Designing a minibinder against an Actinomyces acylphosphatase

The target was an acylphosphatase from Actinomyces, a member of a family of small enzymes that hydrolyze acyl phosphates. The site took in one of its helices, the neighboring loops and strands, and the N-terminal stretch of the chain.

Target sequence: MNIFSRLRGSGSAPGSSPAASDPDAPAGAGMRTIRALVSGQVQGVGFRWYCTEEAQRLGLVGRVSNLPDGDVKVLAQGPADAVSQLVAWLHHGSRWARVDDVRLTELPPGSLTQSDFRPGN

Starting minibinder, 81 residues long: MKSIIEKTLEKLLEVYLKISDLKEREKEYKKIFKKYLKKAKNEKELKKVKKLKEVFLDNWKDFIQKEYFIEFLEKLYKKFD

Co-folded model of the target and the binder:
């Protein structure tokens, strides 16, 4: 089975568009650190990978993990505007996901120790 | 002509289609990457296969249906080829 033949000849890297620039980001927009609990049909559909790709594009640090109850937990830290963009993304999720709710908790700024954004366990 | 990335992804798909046991899938995926890391012809190809290995092994369990897995492989092809 050769499922990639229609993709041959594309010379550009997929999905590498720059993050949306916001030249009007609020002055003094500080760092935000959040925990988001995402419910719905969000596990087994690649949510962690797509979330990781979005968070990395936005320059955020943190982790995205599947929880035993079927929710996805997102820890994210970075510039307030970038965190807000990730939160907006979480309400829609990846193509195959159905996001029913995003429960957001603000954490003390700087409370995450991660230096990158990766899928967790 | 098939690149090293395309060849690797085709073998990963063959494993998904032939093997349903998750532990056996993981073993076969790791064997595929070991093979293609050895087949890389230069440093550029080697870096690509190493990055593909990292992303695939971190995420493959999250794609539980065939159409999700195929889309994941297509995204990896675009990302790394």
């Amino acid at each position: 089975m050769n499922i990639f033949s229609r993709l041959r000849g594309s010379g550009s890297a997929p999905g590498s568009s720059p993050a949306a620039s916001d030249p009007d980001a609020p002055a003094g927009a500080g760092m935000r650190t959040i925990r988001a609990l995402v419910s719905g049909q969000v596990q087994g559909v690649g949510f962690r990978w797509y979330c990781t790709e979005e968070a990395q594009r936005l320059g955020l640090v943190g982790r995205v993990s599947n929880l035993p109850d079927g929710d996805v937990k997102v820890l994210a830290q970075g510039p307030a505007d970038a965190v807000s963009q990730l939160v907006a993304w979480l309400h829609h999720g990846s193509r195959w996901a159905r996001v029913d709710d995003v429960r957001l908790t603000e954490l003390p700024p700087g409370s995450l120790t991660q230096s990158d954004f990766r899928p967790g366990n | 002509m098939k690149s090293i990335i395309e060849k690797t992804l085709e073998k990963l798909l063959e494993v998904y289609l032939k093997i349903s046991d998750l532990k056996e899938r993981e073993k076969e995926y790791k064997k595929i990457f070991k093979k293609y890391l050895k087949k890389a012809k230069n440093e550029k190809e080697l870096k690509k296969v190493k990055k593909l290995k990292e992303v695939f092994l971190d995420n493959w369990k999250d794609f539980i249906q065939k159409e999700y897995f195929i889309e994941f492989l297509e995204k990896l092809y675009k990302k790394f080829d």

The binder's third and fourth helices lay against the target's Gly44 to Gly46 loop, the helix bearing Arg48, Trp49, Tyr50 and Glu53, and a loop carrying Arg95 and Trp96. Its first and fourth helices met the target's Phe4.

Each candidate carried one mutation, chosen by a script and made in the current lead, meaning the best design so far. All structures and binding effects here were computed, so they are plausible estimates and not measurements.

The N59F variant was predicted to bind more strongly than the starting design. In the binder's third helix, Asn59 had touched only the target's Trp49, whereas phenylalanine reached Arg48, Trp49, Thr52 and Pro119. The larger, nonpolar ring seemed to fill a patch that asparagine left mostly uncovered. The pose also shifted, and among other changes binder Asp58 gained a backbone hydrogen bond to target Arg48, while binder Ile64 lost its backbone bond to target Gly44. This candidate became the current lead.

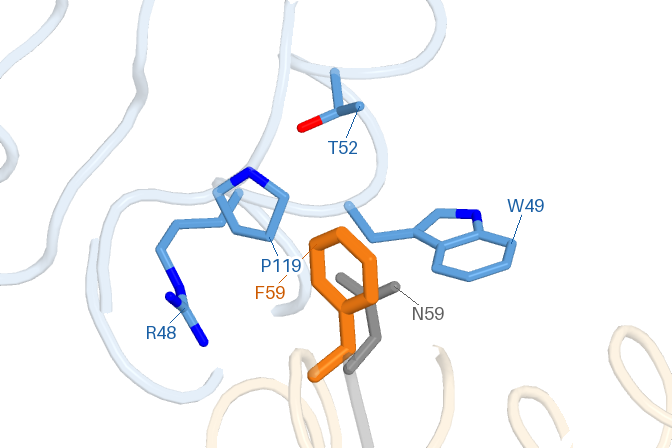
N59F, with the old side chain in gray, the new one in orange, and target Arg48, Trp49, Thr52 and Pro119 in blue. In every panel, a dashed line is a polar contact in that particular model; a bond that most other predictions lack is treated as absent in the text.

Carrying D62Y, the binder was predicted to attach far less firmly. Asp62, at the end of its third helix, had made backbone hydrogen bonds with the target's Val45 and Gly46 and a salt bridge with Arg48. The variant could not be placed reliably on the target, so its contacts were unknown, but a bulky, neutral ring was presumably a poor substitute for a compact acid beside arginine. Asp62 stayed.

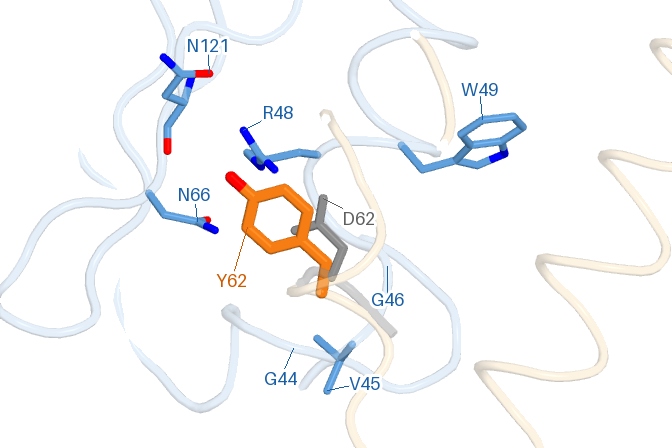
D62Y laid onto the earlier design's pose, near target Val45, Gly46, Arg48 and Asn66.

I64T was worth a look because it greatly improved predicted binding. Ile64, in the loop between the binder's third and fourth helices, had only grazed the target's Gly44. Threonine settled against that glycine, restored the bond between the backbones and added a hydrogen bond from its own hydroxyl. Glycine offers little except backbone, which may explain why a small polar partner suited it. Farther away, binder Glu6 and Glu10 gained contact with target Phe4, and Glu6 paired with target Arg8. The current lead now carried N59F and I64T.

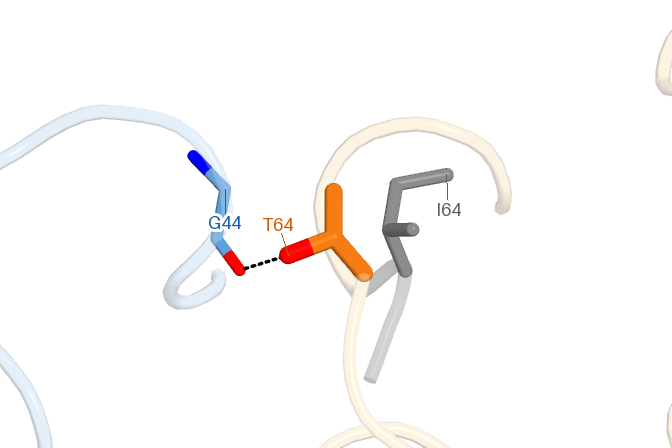
I64T beside target Gly44, with the old binder laid onto the new pose.

F59N, a return to the original residue, left the design a weaker binder in the prediction. Asparagine kept the target's Trp49 but let go of Arg48, Thr52 and Pro119, and the backbone bond from binder Asp58 to target Arg48 disappeared. The ring's broad coverage apparently still mattered with Thr64 present, and Phe59 was retained.

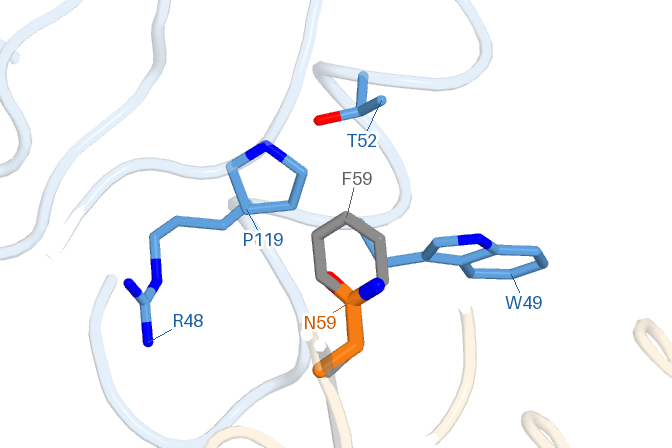
F59N among target Arg48, Trp49, Thr52 and Pro119.

The Y77F variant was computed to bind about as strongly as the current lead. Tyr77, in the binder's fourth helix, had rested against the target's Phe4, Leu7 and Arg8, while phenylalanine met only Phe4. The hydroxyl and the extra reach seemed to contribute little. With nothing gained, the mutation was not kept.

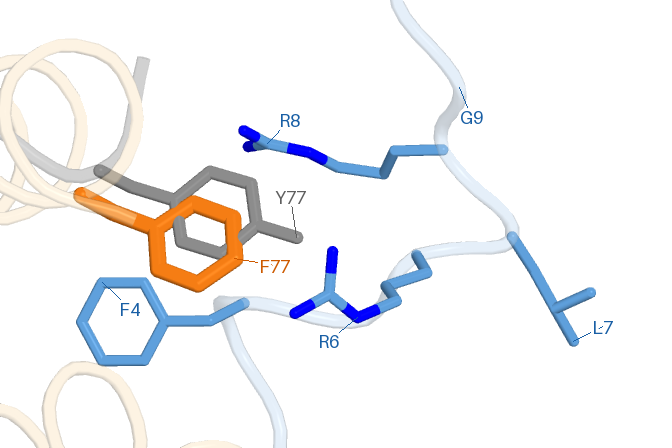
Y77F near target Phe4, Leu7 and Arg8.

With E71D, the binder was expected to hold on about as firmly as before. Glu71, in its fourth helix, had formed a salt bridge with the target's Arg95 and hydrogen bonds with Tyr50 and Trp96. The shorter aspartate lost touch with Trp96 but preserved the other links, suggesting that an acid reaching Arg95 and Tyr50 was enough. The current lead was unchanged.

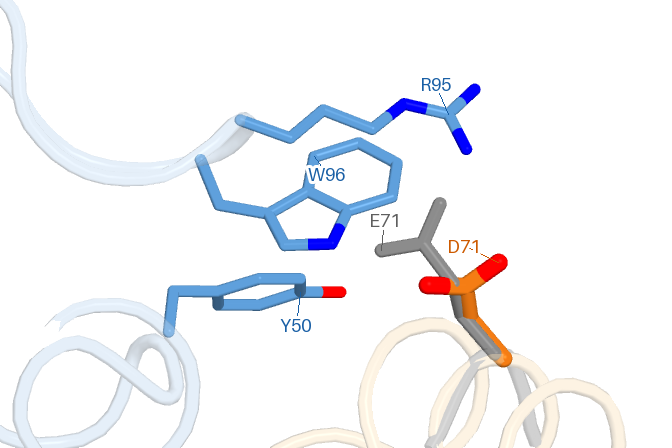
E71D with target Tyr50, Arg95 and Trp96.

M1S merited a look because it left predicted binding essentially where it was. The binder's first residue had only brushed the target's Arg8, and serine made no lasting contact. There was evidently little to lose at this tip of the chain, and Met1 remained.

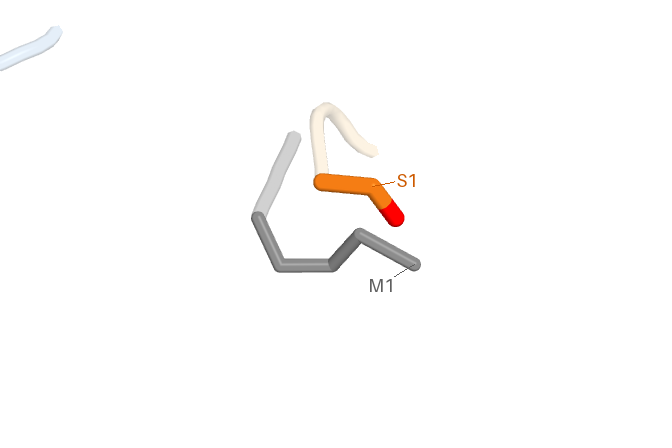
M1S, with no target residue close enough to be drawn.

F63M made for a roughly equal binder, as modelled. In the binder's loop after the third helix, Phe63 had lain against the target's Gly46, Trp49 and Tyr50. Methionine gave up Tyr50 but held the other two, amid several gains and losses elsewhere. A long, flexible nonpolar chain seemed able to stand in for the ring, though it was not adopted.

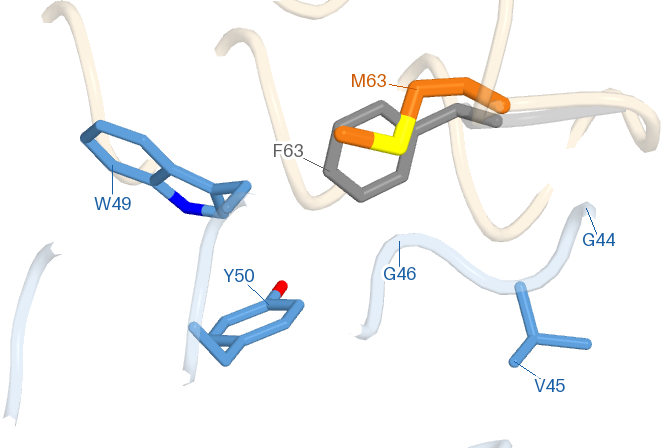
F63M beside target Gly46, Trp49 and Tyr50.

The K2I variant was expected to bind about as well as the current lead. Lysine and isoleucine alike only skimmed the target's Asn2 and Arg8 from the binder's N-terminal loop. Exchanging a charge for a hydrophobic group presumably meant little with so light a contact, and Lys2 stayed.

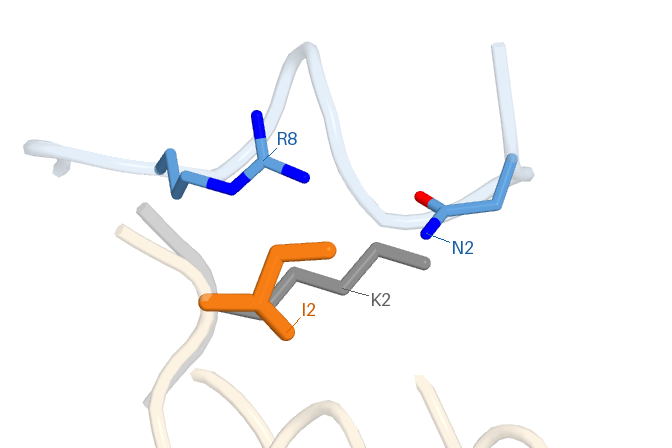
K2I near target Asn2 and Arg8.

Carrying F63L, the binder was predicted to attach less firmly. Leucine in this loop position touched only the target's Gly46, losing both Trp49 and Tyr50, and binder Asp62 no longer packed against target Arg48. Since methionine had kept Trp49 and been tolerated, the likely requirement was enough reach to meet that tryptophan, which being hydrophobic did not guarantee. Phe63 was kept.

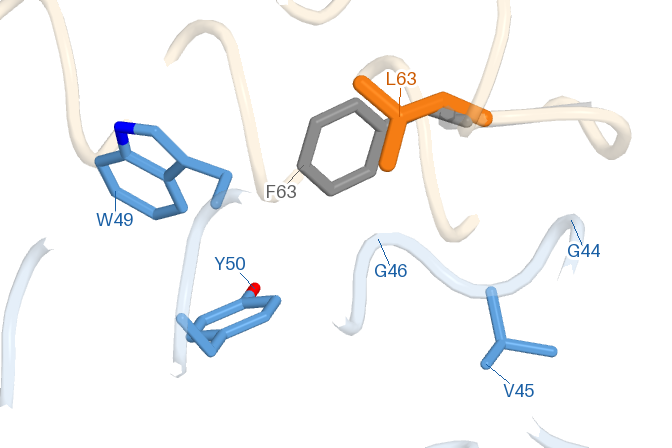
F63L beside target Gly46, Trp49 and Tyr50.

D62N deserved attention because it severely impaired computed binding. In the current lead, Asp62 bonded to the backbone of target Val45 and Gly46, paired with Arg48 and made a hydrogen bond to Asn66. Asparagine is almost the same size but neutral, and like tyrosine it yielded no trustworthy pose. Together, the two candidates pointed to the negative charge as the feature that mattered, so the aspartate remained.

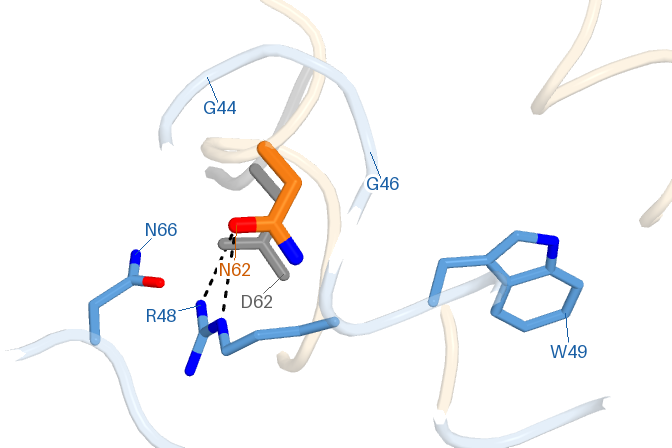
D62N with target Gly46, Arg48 and Asn66.

L73V left the design about as good a binder by prediction. Leucine in the fourth helix had leaned on the target's Phe4, and valine did the same. A somewhat smaller aliphatic side chain appeared adequate for that job, but the current lead kept Leu73.

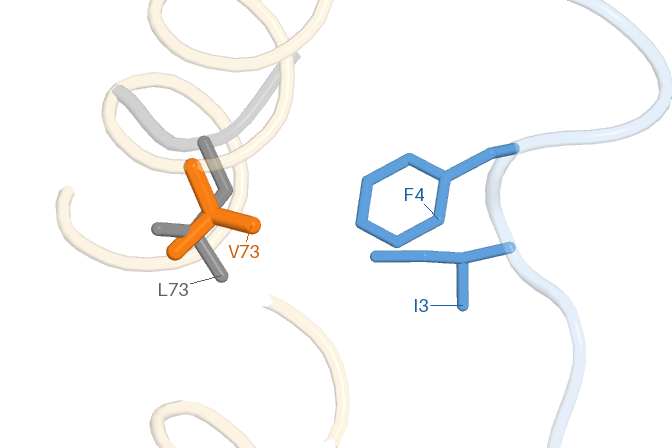
L73V next to target Ile3 and Phe4.

The Y68E variant was predicted to bind less strongly. Tyr68, early in the binder's fourth helix, had spanned the target's Val45 and Trp96, while glutamate reached only Trp96. Contact with target Trp49 also passed from binder Lys75 to Lys79. A charged group was likely a poorer cover for these nonpolar side chains than an aromatic ring, and the mutation was dropped.

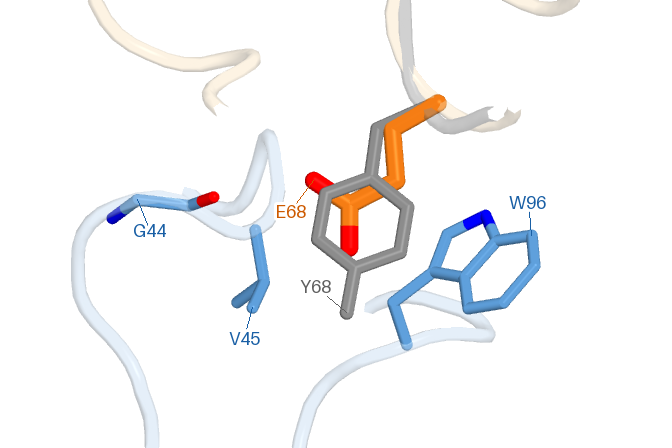
Y68E near target Gly44, Val45 and Trp96.

With K79N, the binder was expected to grip less firmly. Lys79, toward the end of its fourth helix, had lain alongside the target's Glu53 and formed a salt bridge with it. The short, neutral asparagine lost that partner and scarcely reached target Trp49, while binder Glu71 stopped packing against target Trp96. The missing charge pair was the simplest explanation, and Lys79 stayed.

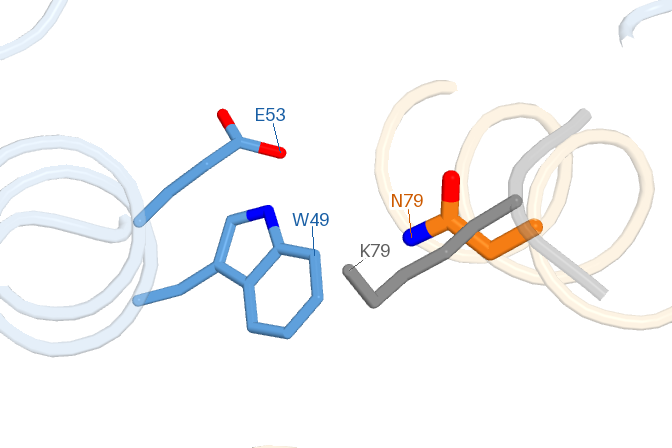
K79N with target Trp49 and Glu53.

E71Q was worth examining because it weakened predicted binding. Glutamine still rested on the target's Trp96, but the salt bridge to Arg95 and the hydrogen bonds to Tyr50 and Trp96 were gone, and some nearby packing rearranged. Aspartate had kept the charge and been tolerated, whereas glutamine kept only the length. Charge therefore seemed the more important property, and Glu71 was retained.

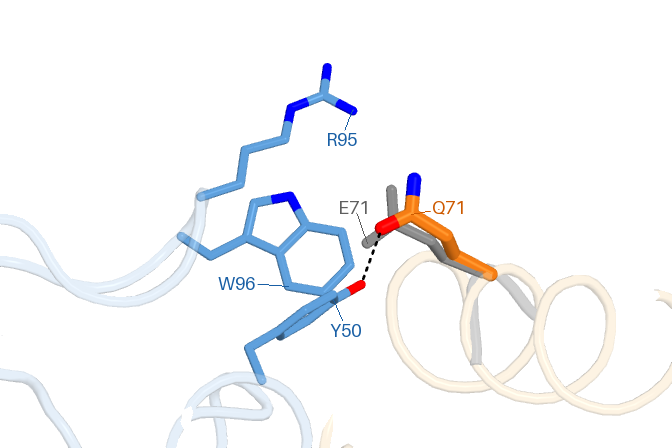
E71Q with target Tyr50, Arg95 and Trp96.

L73W produced a weaker binder, as modelled. Unlike leucine, tryptophan found no stable contact with the target's Phe4. The binder's first helix suffered too, with Glu6 and Leu9 leaving Phe4 and Glu6 losing its salt bridge to target Arg8. The large ring may have crowded the space where the target's N-terminal stretch had sat. It was not carried forward.

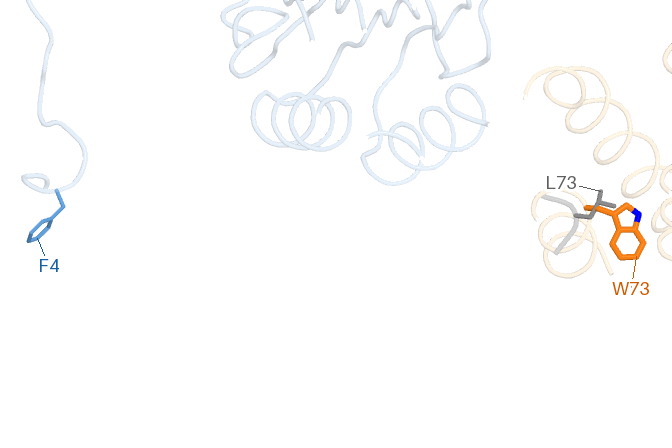
L73W beside target Phe4.

The F72L variant was expected to bind less tightly. Both side chains met the target's Trp49 from the binder's fourth helix, but the variant lacked the salt bridge between binder Lys79 and target Glu53. The ring may have helped position the helix, although the local contacts did not explain the result by themselves. Phe72 stayed.

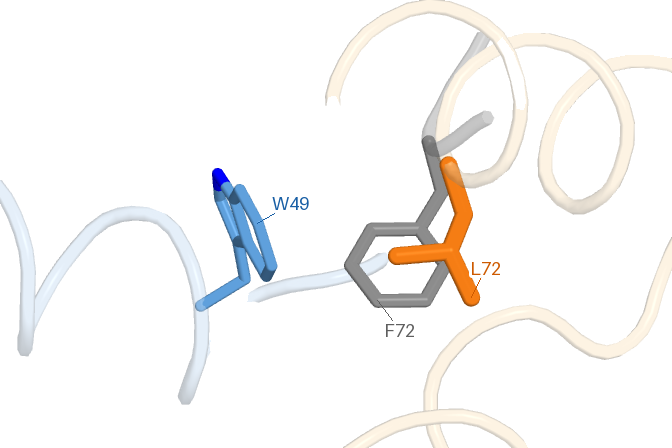
F72L beside target Trp49.

Carrying L73Y, the binder was predicted to attach far less firmly. As with tryptophan, position 73 lost the target's Phe4, as did binder Glu6 and Leu9, and the bridge from Glu6 to target Arg8 broke. Both aromatic replacements thus seemed to disrupt a spot that accommodated leucine or valine, though the contacts did not show why tyrosine fared worse. Leu73 was kept.

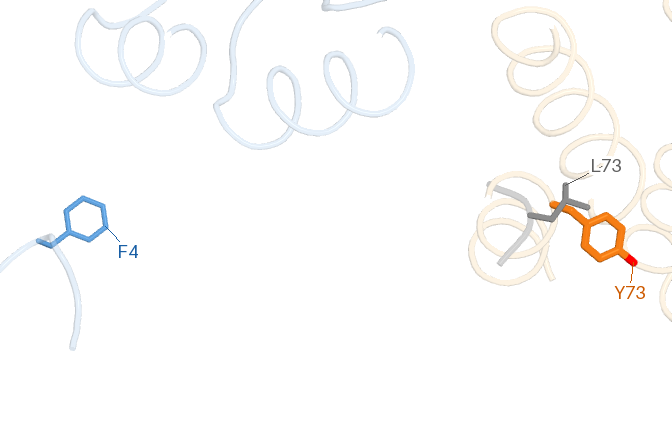
L73Y beside target Phe4.

V55W was of interest because it reduced predicted binding. Val55, in the binder's third helix, had hardly reached the target's Trp49. Tryptophan made fuller contact there, but the salt bridge from binder Lys79 to target Glu53 was lost. Fitting in the larger ring may have cost more than the new packing returned, and the mutation was set aside.

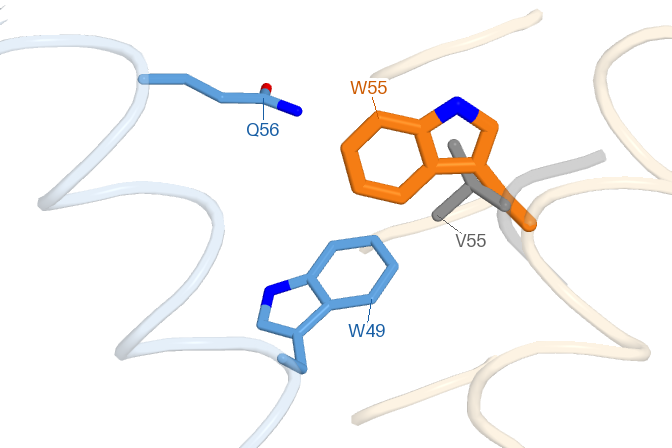
V55W near target Trp49 and Gln56.

The best design overall carried N59F and I64T. It was predicted to bind far better than the starting design, with a confidently modelled interface.

Final sequence: MKSIIEKTLEKLLEVYLKISDLKEREKEYKKIFKKYLKKAKNEKELKKVKKLKEVFLDFWKDFTQKEYFIEFLEKLYKKFD

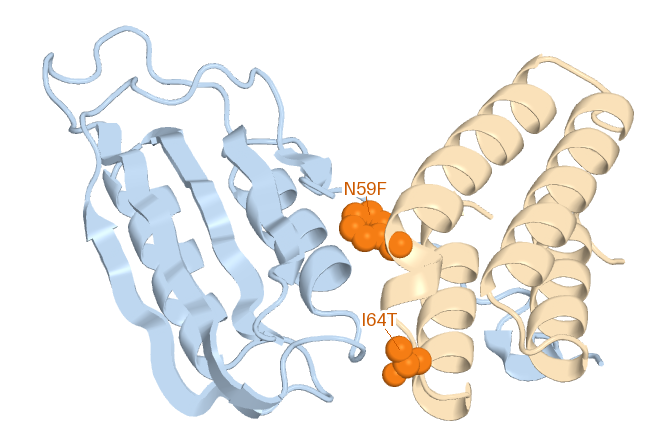
The final complex, with the target in pale blue, the binder in pale orange, and the changed side chains, Phe59 and Thr64, as orange spheres.

Taken together, the predictions favored a binder that surrounded the target's Trp49 with nonpolar side chains: phenylalanine at binder positions 59 and 72, and phenylalanine or methionine at 63. Along the target's Gly44 to Gly46 loop they favored backbone hydrogen bonds, helped by the hydroxyl of binder Thr64, with binder Tyr68 covering target Val45 and Trp96. They also favored matched charges, above all binder Asp62 against target Arg48, along with either acid at binder position 71 for target Arg95 and lysine at 79 for target Glu53. Beside the target's Phe4, a modest aliphatic residue at binder position 73 did best.

The binder's first two residues and the hydroxyl of Tyr77 appeared to matter little. The changes to avoid in the binder, by these predictions, were removing the charge at 62, 71 or 79, putting an acid at 68, trading the rings at 63 or 72 for leucine, and placing bulky aromatics at 55 or 73.